# An antibody Fv against CutA, substitution by substitution

The starting design is an antibody Fv set against CutA, a divalent-cation tolerance protein from Hyphomicrobiales. All structures and outcomes here come from a prediction model, and none was measured in an assay.

Target sequence: MGTPMENADRPVLIYATFPTLEEAKRVGSTLVSQRLAACVNVFPGMISIYQWKGAQAEDNEVAMIIKTRAGLADAVMTETKKQHPHEVPALLVLPTEGGSDDYCAWIMSETKDGGV

Starting design: VH: EVQLQESGPSLVKPSQTLSLTCSVTGDTKDIYQWSWIRKFPGNKLEYMGYISQSGITNYHPSLKSRISITRDTSKNQYYLQLNSVTTEDTATYYCASNGKNVWGAGTTVTVSS VL: DIVLTQSPATLSVTPGDSVSLSCRASQSVRDFLHWYQQKSHESPRLLIKYASELVSGIPSRFSGSGSGTDFTLSINSVETEDFGMYFCQQSFIGSRTFGGGTKLEIK

Binder residues carry HC or LC for the heavy or light chain, and unprefixed residues belong to the target. Numbering runs sequentially along each chain rather than following an antibody scheme.

The heavy chain sits on the helix bearing G71, D74 and A75, with CDR-H2 hydrogen-bonding to D74 and reaching toward the target's N-terminus. The light chain covers the helical M108 and S109, touches R69 on a strand, and holds the C-terminal tail from K112 to V116. Each mutant is built on the current lead and compared with it.

## 1. LC R30→I + LC D31→W + LC K49→T + LC Y50→H

This mutant ranks worse than the starting design. In the lead, LC D31 forms a salt bridge with K112 and LC Y50 packs against the same lysine, while LC R30 and LC K49 only graze the target. Tryptophan cannot supply that negative charge, a plausible cost, but the mutant has no reliable pose and the substitutions cannot be separated.

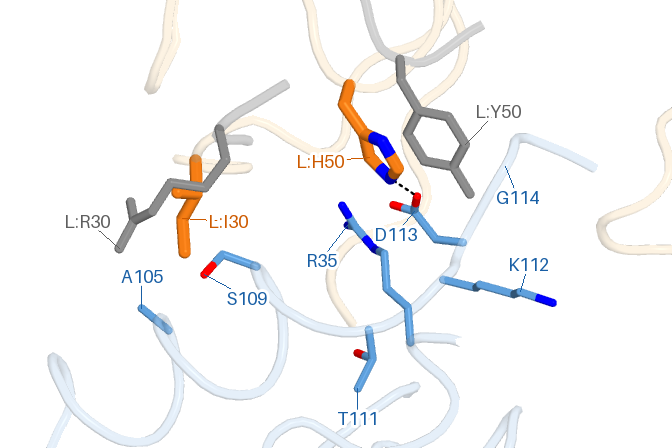
LC Y50→H and LC R30→I with target A105, S109 and K112, showing old side chains in gray, new ones in orange and target residues in blue. Only one of the repeated predictions is pictured each time, with dashes for its possible hydrogen bonds; the text counts only contacts that most of the models share.

## 2. HC Y32→Q + LC R30→Y + LC H34→Y + LC G94→Y

The modelled interface deteriorates sharply, and the Fv is no longer placed with confidence. HC Y32 had packed on D74 and A75, LC H34 on V116, and LC G94 had made a backbone hydrogen bond with D9. Losing one ring and adding bulk elsewhere could both contribute.

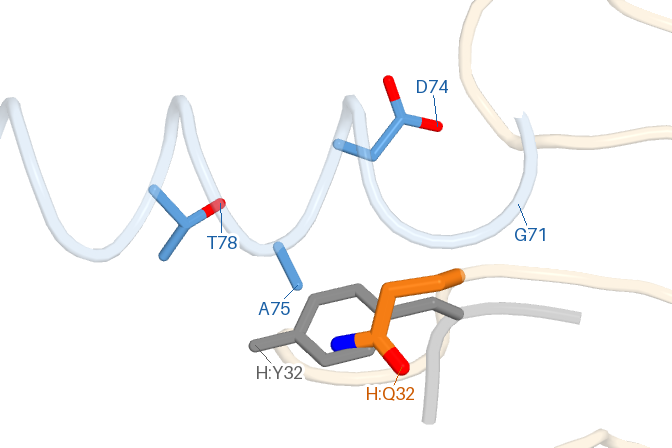
HC Y32→Q beside target G71, D74, A75 and T78.

## 3. LC S91→E

On its own, this substitution comes out far behind in the prediction. LC S91, in CDR-L3, bonds to R69 through its backbone. Glutamate might pair with that arginine, but acidic D113 is also nearby. With no dependable pose, the cause stays open.

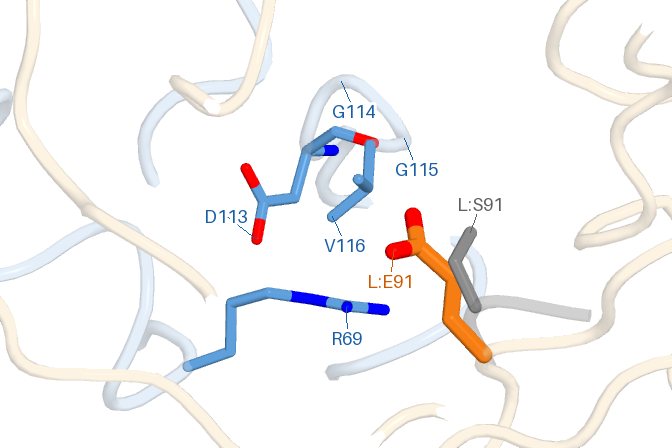
LC S91→E with target R69 and D113 through V116.

## 4. LC F92→Y

The tyrosine mutant ranks worse. LC F92 packs on A105, M108 and S109, and its backbone bonds to R69. An added hydroxyl may sit poorly against this partly nonpolar patch, though the model is too unsure of the complex to show it.

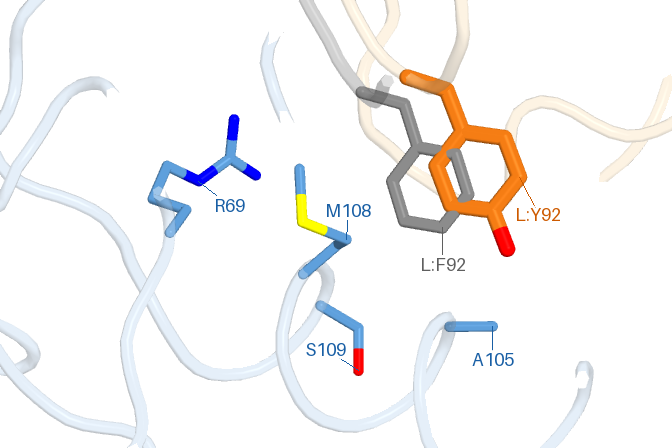
LC F92→Y laid onto the earlier design's pose, with target R69, A105, M108 and S109.

## 5. HC S54→W + HC T57→Y + LC S91→I + LC S95→T

Together these fall far behind in the prediction, with no settled binding mode. HC S54 had engaged D74 through both backbone and hydroxyl, an arrangement tryptophan is unlikely to reproduce. HC T57 and LC S95 had little or no contact, but LC S91 also changes beside R69, so no single culprit emerges.

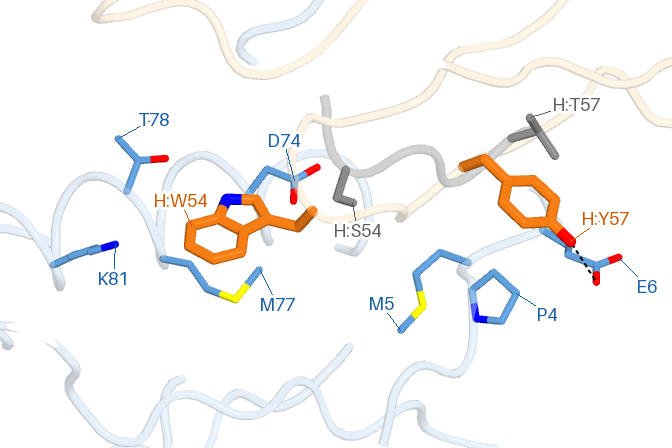
HC S54→W and HC T57→Y near target M5, E6, D74 and M77.

## 6. HC S52→K + LC Y50→E + LC Q89→M + LC G94→M

This combination ranks far worse and yields no trustworthy pose. Each original residue had a partner: HC S52 bonded to D74, LC Y50 packed on K112, LC Q89 bonded to the V116 backbone and LC G94 to that of D9. The new charges look complementary to D74 and K112, but that is not enough in this combination.

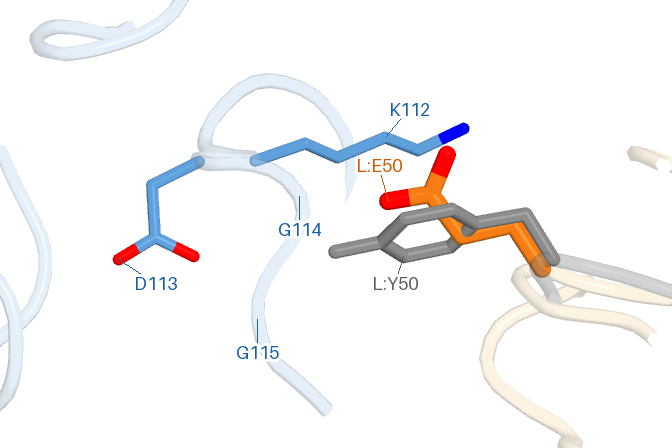
LC Y50→E laid onto the earlier design's pose, beside target K112 through G115.

## 7. LC F92→L

Leucine comes out behind the starting design in the prediction. It keeps the position hydrophobic but offers less surface than the ring lying on A105, M108 and S109. That may matter in this background, although the pose is too uncertain to confirm it.

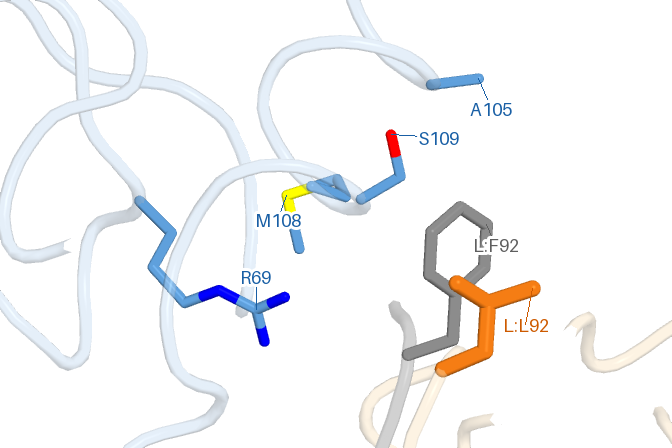
LC F92→L with target R69, A105, M108 and S109.

## 8. HC S52→N + LC H34→F + LC Y50→F + LC F92→E

The modelled interface deteriorates, again without a firm placement. The substitutions alter the hydrogen-bond donor to D74 and the rings against V116 and K112, and put a charge where LC F92 met M108. That charge looks unsuitable, but its effect is not isolated.

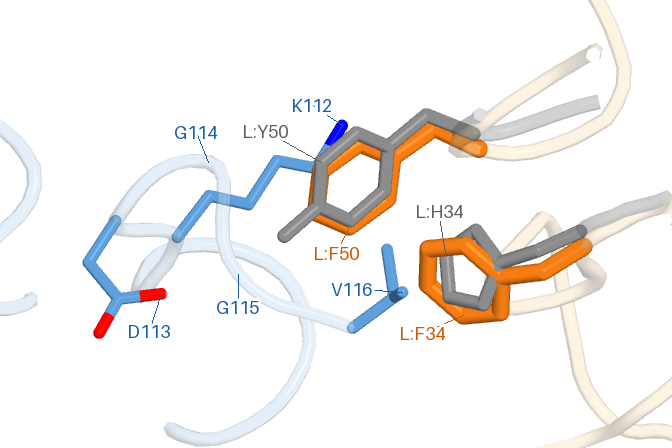
LC Y50→F and LC H34→F laid onto the earlier design's pose, with target K112 through V116.

## 9. HC Q33→L

This mutant ranks better and becomes the current lead. In CDR-H1, glutamine had hydrogen-bonded to the G71 backbone, whereas leucine packs against that residue. Glycine leaves the helix surface exposed, and a nonpolar cover seems to suit it better. LC F32 loses its contact with M108 along the way.

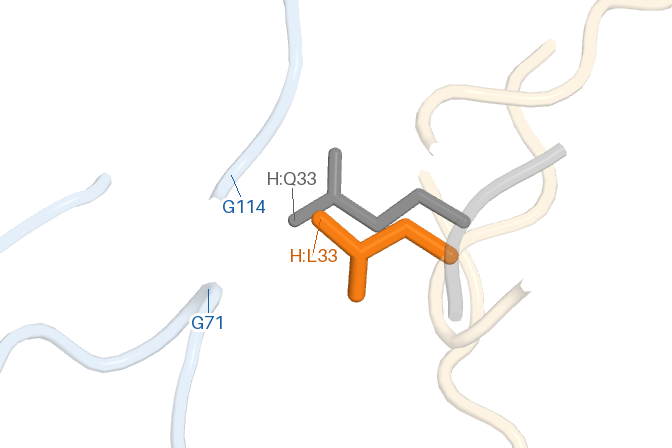
HC Q33→L with target G71 and G114.

## 10. LC F92→L

With HC L33 in place, this substitution ranks about level and is not kept. Leucine still packs on M108 and S109 but gives up A105 and the backbone bond to R69. Elsewhere, V116 trades LC H34 and LC L46 for HC Y47 and LC Y36, and HC Y50 gains a bond to D9. The cost of leucine evidently depends on the background.

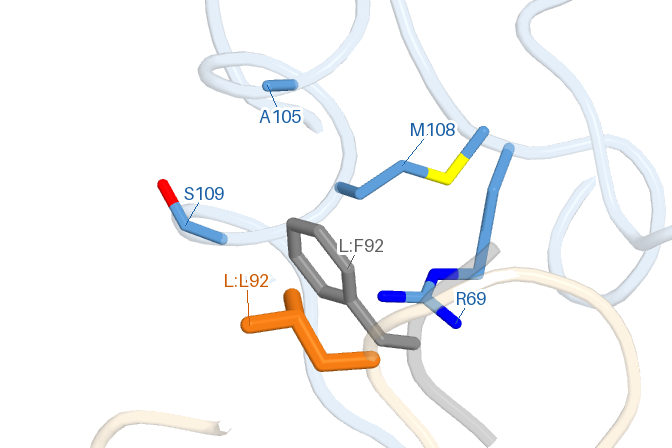
LC F92→L beside target R69, A105, M108 and S109.

## 11. LC G94→P

Proline comes out far behind in the prediction, leaving no credible pose. LC G94 pairs backbone to backbone with D9. Proline lacks an amide hydrogen and restricts the backbone, either of which could disrupt this part of CDR-L3.

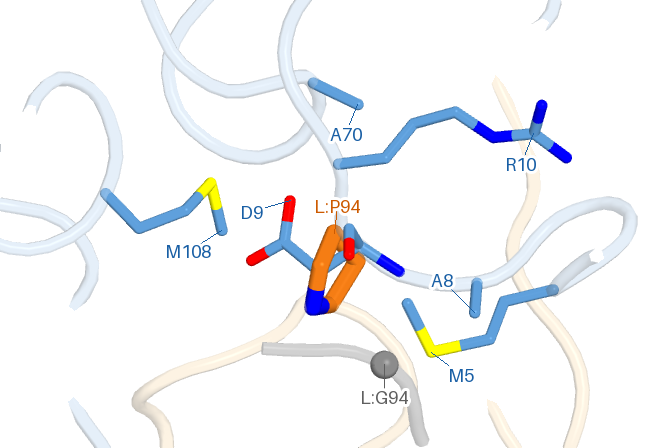
LC G94→P laid onto the earlier design's pose, near target A8, D9, R10 and A70.

## 12. LC G94→M

Methionine also ranks far worse, with the complex poorly defined. It retains the amide hydrogen, so donor loss alone cannot explain both mutants. More likely, the approach to D9 needs glycine's small size or backbone freedom, which also fits mutants 2 and 6.

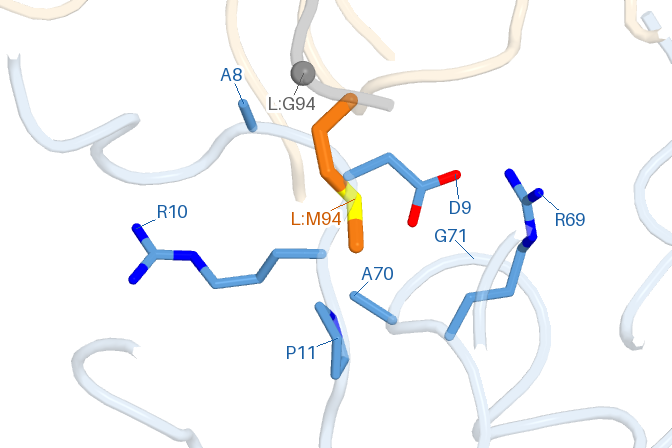
LC G94→M laid onto the earlier design's pose, with target A8 through P11 and R69 through G71.

## 13. HC Y59→S

The prediction is essentially unchanged, and the lead stays. HC Y59 bonds to N7 backbone to backbone, and serine does the same, so the ring appears dispensable. HC N98 picks up G115 while HC Q53 stops packing on D74.

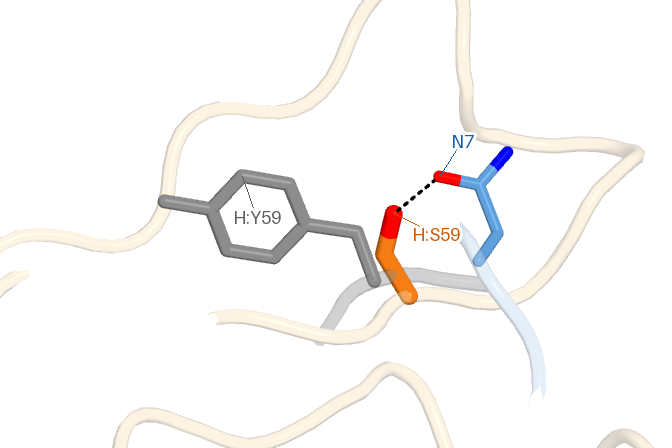
HC Y59→S beside target N7.

## 14. HC N58→L

This mutant ranks about the same and is not carried forward. Asparagine had bonded to the N7 and A8 backbones and packed on A8, while leucine packs on A8 and D9. Here, packing and hydrogen bonding appear to trade evenly.

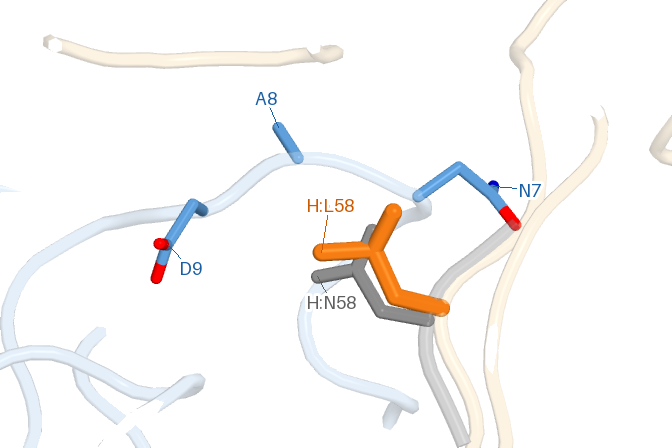
HC N58→L with target N7, A8 and D9.

## 15. HC Y32→H

The modelled interface holds steady, so tyrosine stays. Histidine keeps the packing on A75 and T78 but drops D74. A smaller ring seems sufficient on this face of the helix.

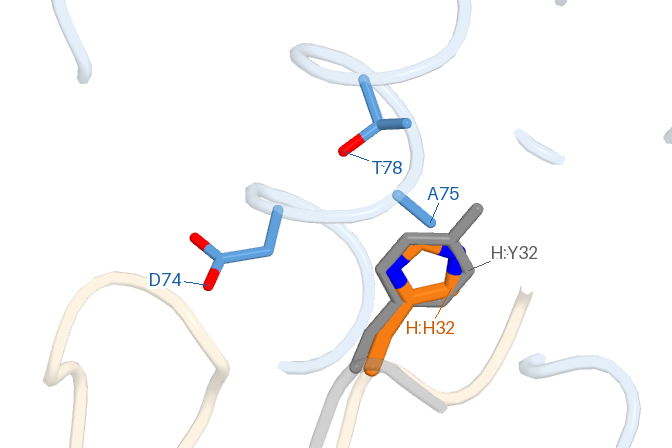
HC Y32→H with target D74, A75 and T78.

## 16. HC S35→L + HC N101→V + LC S91→E + LC F92→L

This set comes out ahead in the prediction and becomes the current lead. HC S35 had no steady contact and HC N101 only brushed V116, but both hydrophobic replacements pack on that valine. LC E91 exchanges the backbone bond to R69 for a salt bridge, though it lies near the like charge of D113. LC L92 keeps M108 and S109.

Neither light-chain substitution helped alone, and LC S91→E ranked far worse in the starting background. A snugger pocket for V116 may hold the tail so that glutamate can be accommodated, but no mutant isolates that effect.

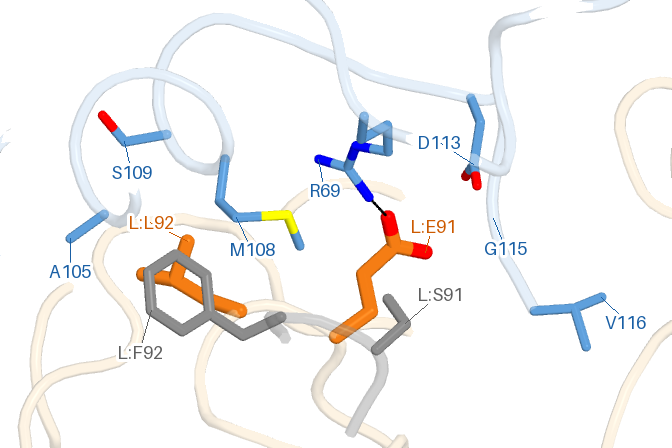
LC F92→L and LC S91→E with target R69, M108, S109, D113 and V116.

## 17. HC T57→I

The modelled interface improves, and isoleucine joins the current lead. Neither side chain makes steady contact with the target, so local contacts do not explain the gain. Farther off, HC Y32 shifts from T78 to L72, HC N98 moves its bonds from the D113 backbone to the D113 side chain and G114 backbone, and LC Y50 releases G114. The effect may be indirect.

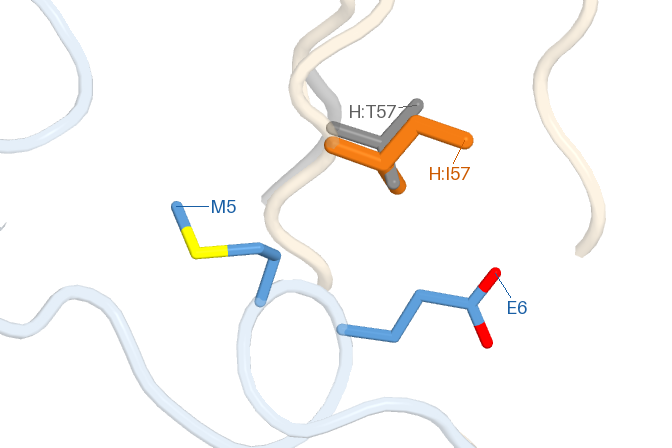
HC T57→I near target M5 and E6.

## 18. HC I56→N

Asparagine ranks far worse and leaves the Fv without a convincing placement. HC I56, in CDR-H2, packs against V93 on a target strand. A polar amide probably makes a poor partner for that valine and may unsettle the neighbouring bonds to D74.

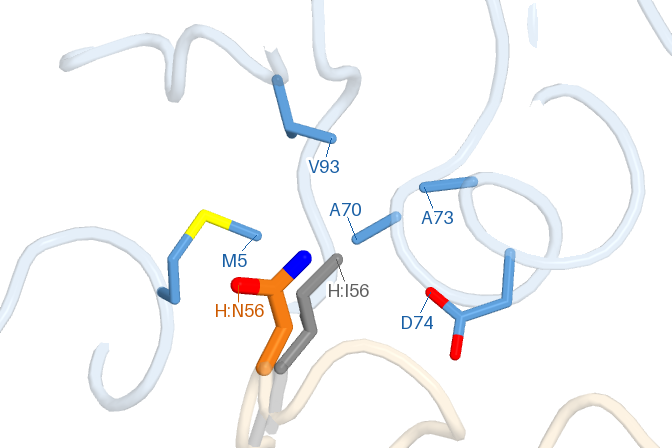
HC I56→N laid onto the earlier design's pose, with target A70, A73, D74 and V93.

## The final design

The best design is mutant 17, carrying HC Q33→L + HC S35→L + HC T57→I + HC N101→V + LC S91→E + LC F92→L. It ranks far better than the start, although its predicted interface is only moderately confident.

Final sequences: VH: EVQLQESGPSLVKPSQTLSLTCSVTGDTKDIYLWLWIRKFPGNKLEYMGYISQSGIINYHPSLKSRISITRDTSKNQYYLQLNSVTTEDTATYYCASNGKVVWGAGTTVTVSS VL: DIVLTQSPATLSVTPGDSVSLSCRASQSVRDFLHWYQQKSHESPRLLIKYASELVSGIPSRFSGSGSGTDFTLSINSVETEDFGMYFCQQELIGSRTFGGGTKLEIK

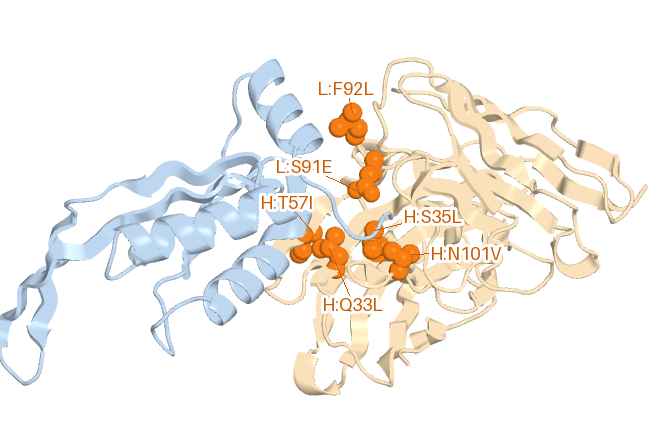
The whole final complex, with the target in pale blue, the binder in pale orange and side chains that differ from the start as orange spheres.

## What CutA wants from a binder

Along the helix, the predictions favor nonpolar HC L33 over G71, a ring at HC 32, and hydrogen bonds to D74 from HC S52 and HC S54, with hydrophobic HC I56 against V93. Isoleucine is favored at HC 57 for unclear reasons, while HC 58 and HC 59 tolerate the changes tried.

At the tail, the favored design encloses V116 with HC L35, HC V101 and HC W103, while HC N98 and LC R96 supply polar contacts to D113 and the backbone. LC D31 and LC Y50 hold K112, and a hydrophobic residue at LC 92 covers M108. LC E91 pairs with R69, but is favored only with its accompanying substitutions.

The predictions argue against replacing LC G94, making HC 56 polar, adding a hydroxyl to LC F92, or introducing LC E91 alone. Combinations that disturb the partners of D74 or K112 also fare poorly, though the blame within them remains unresolved.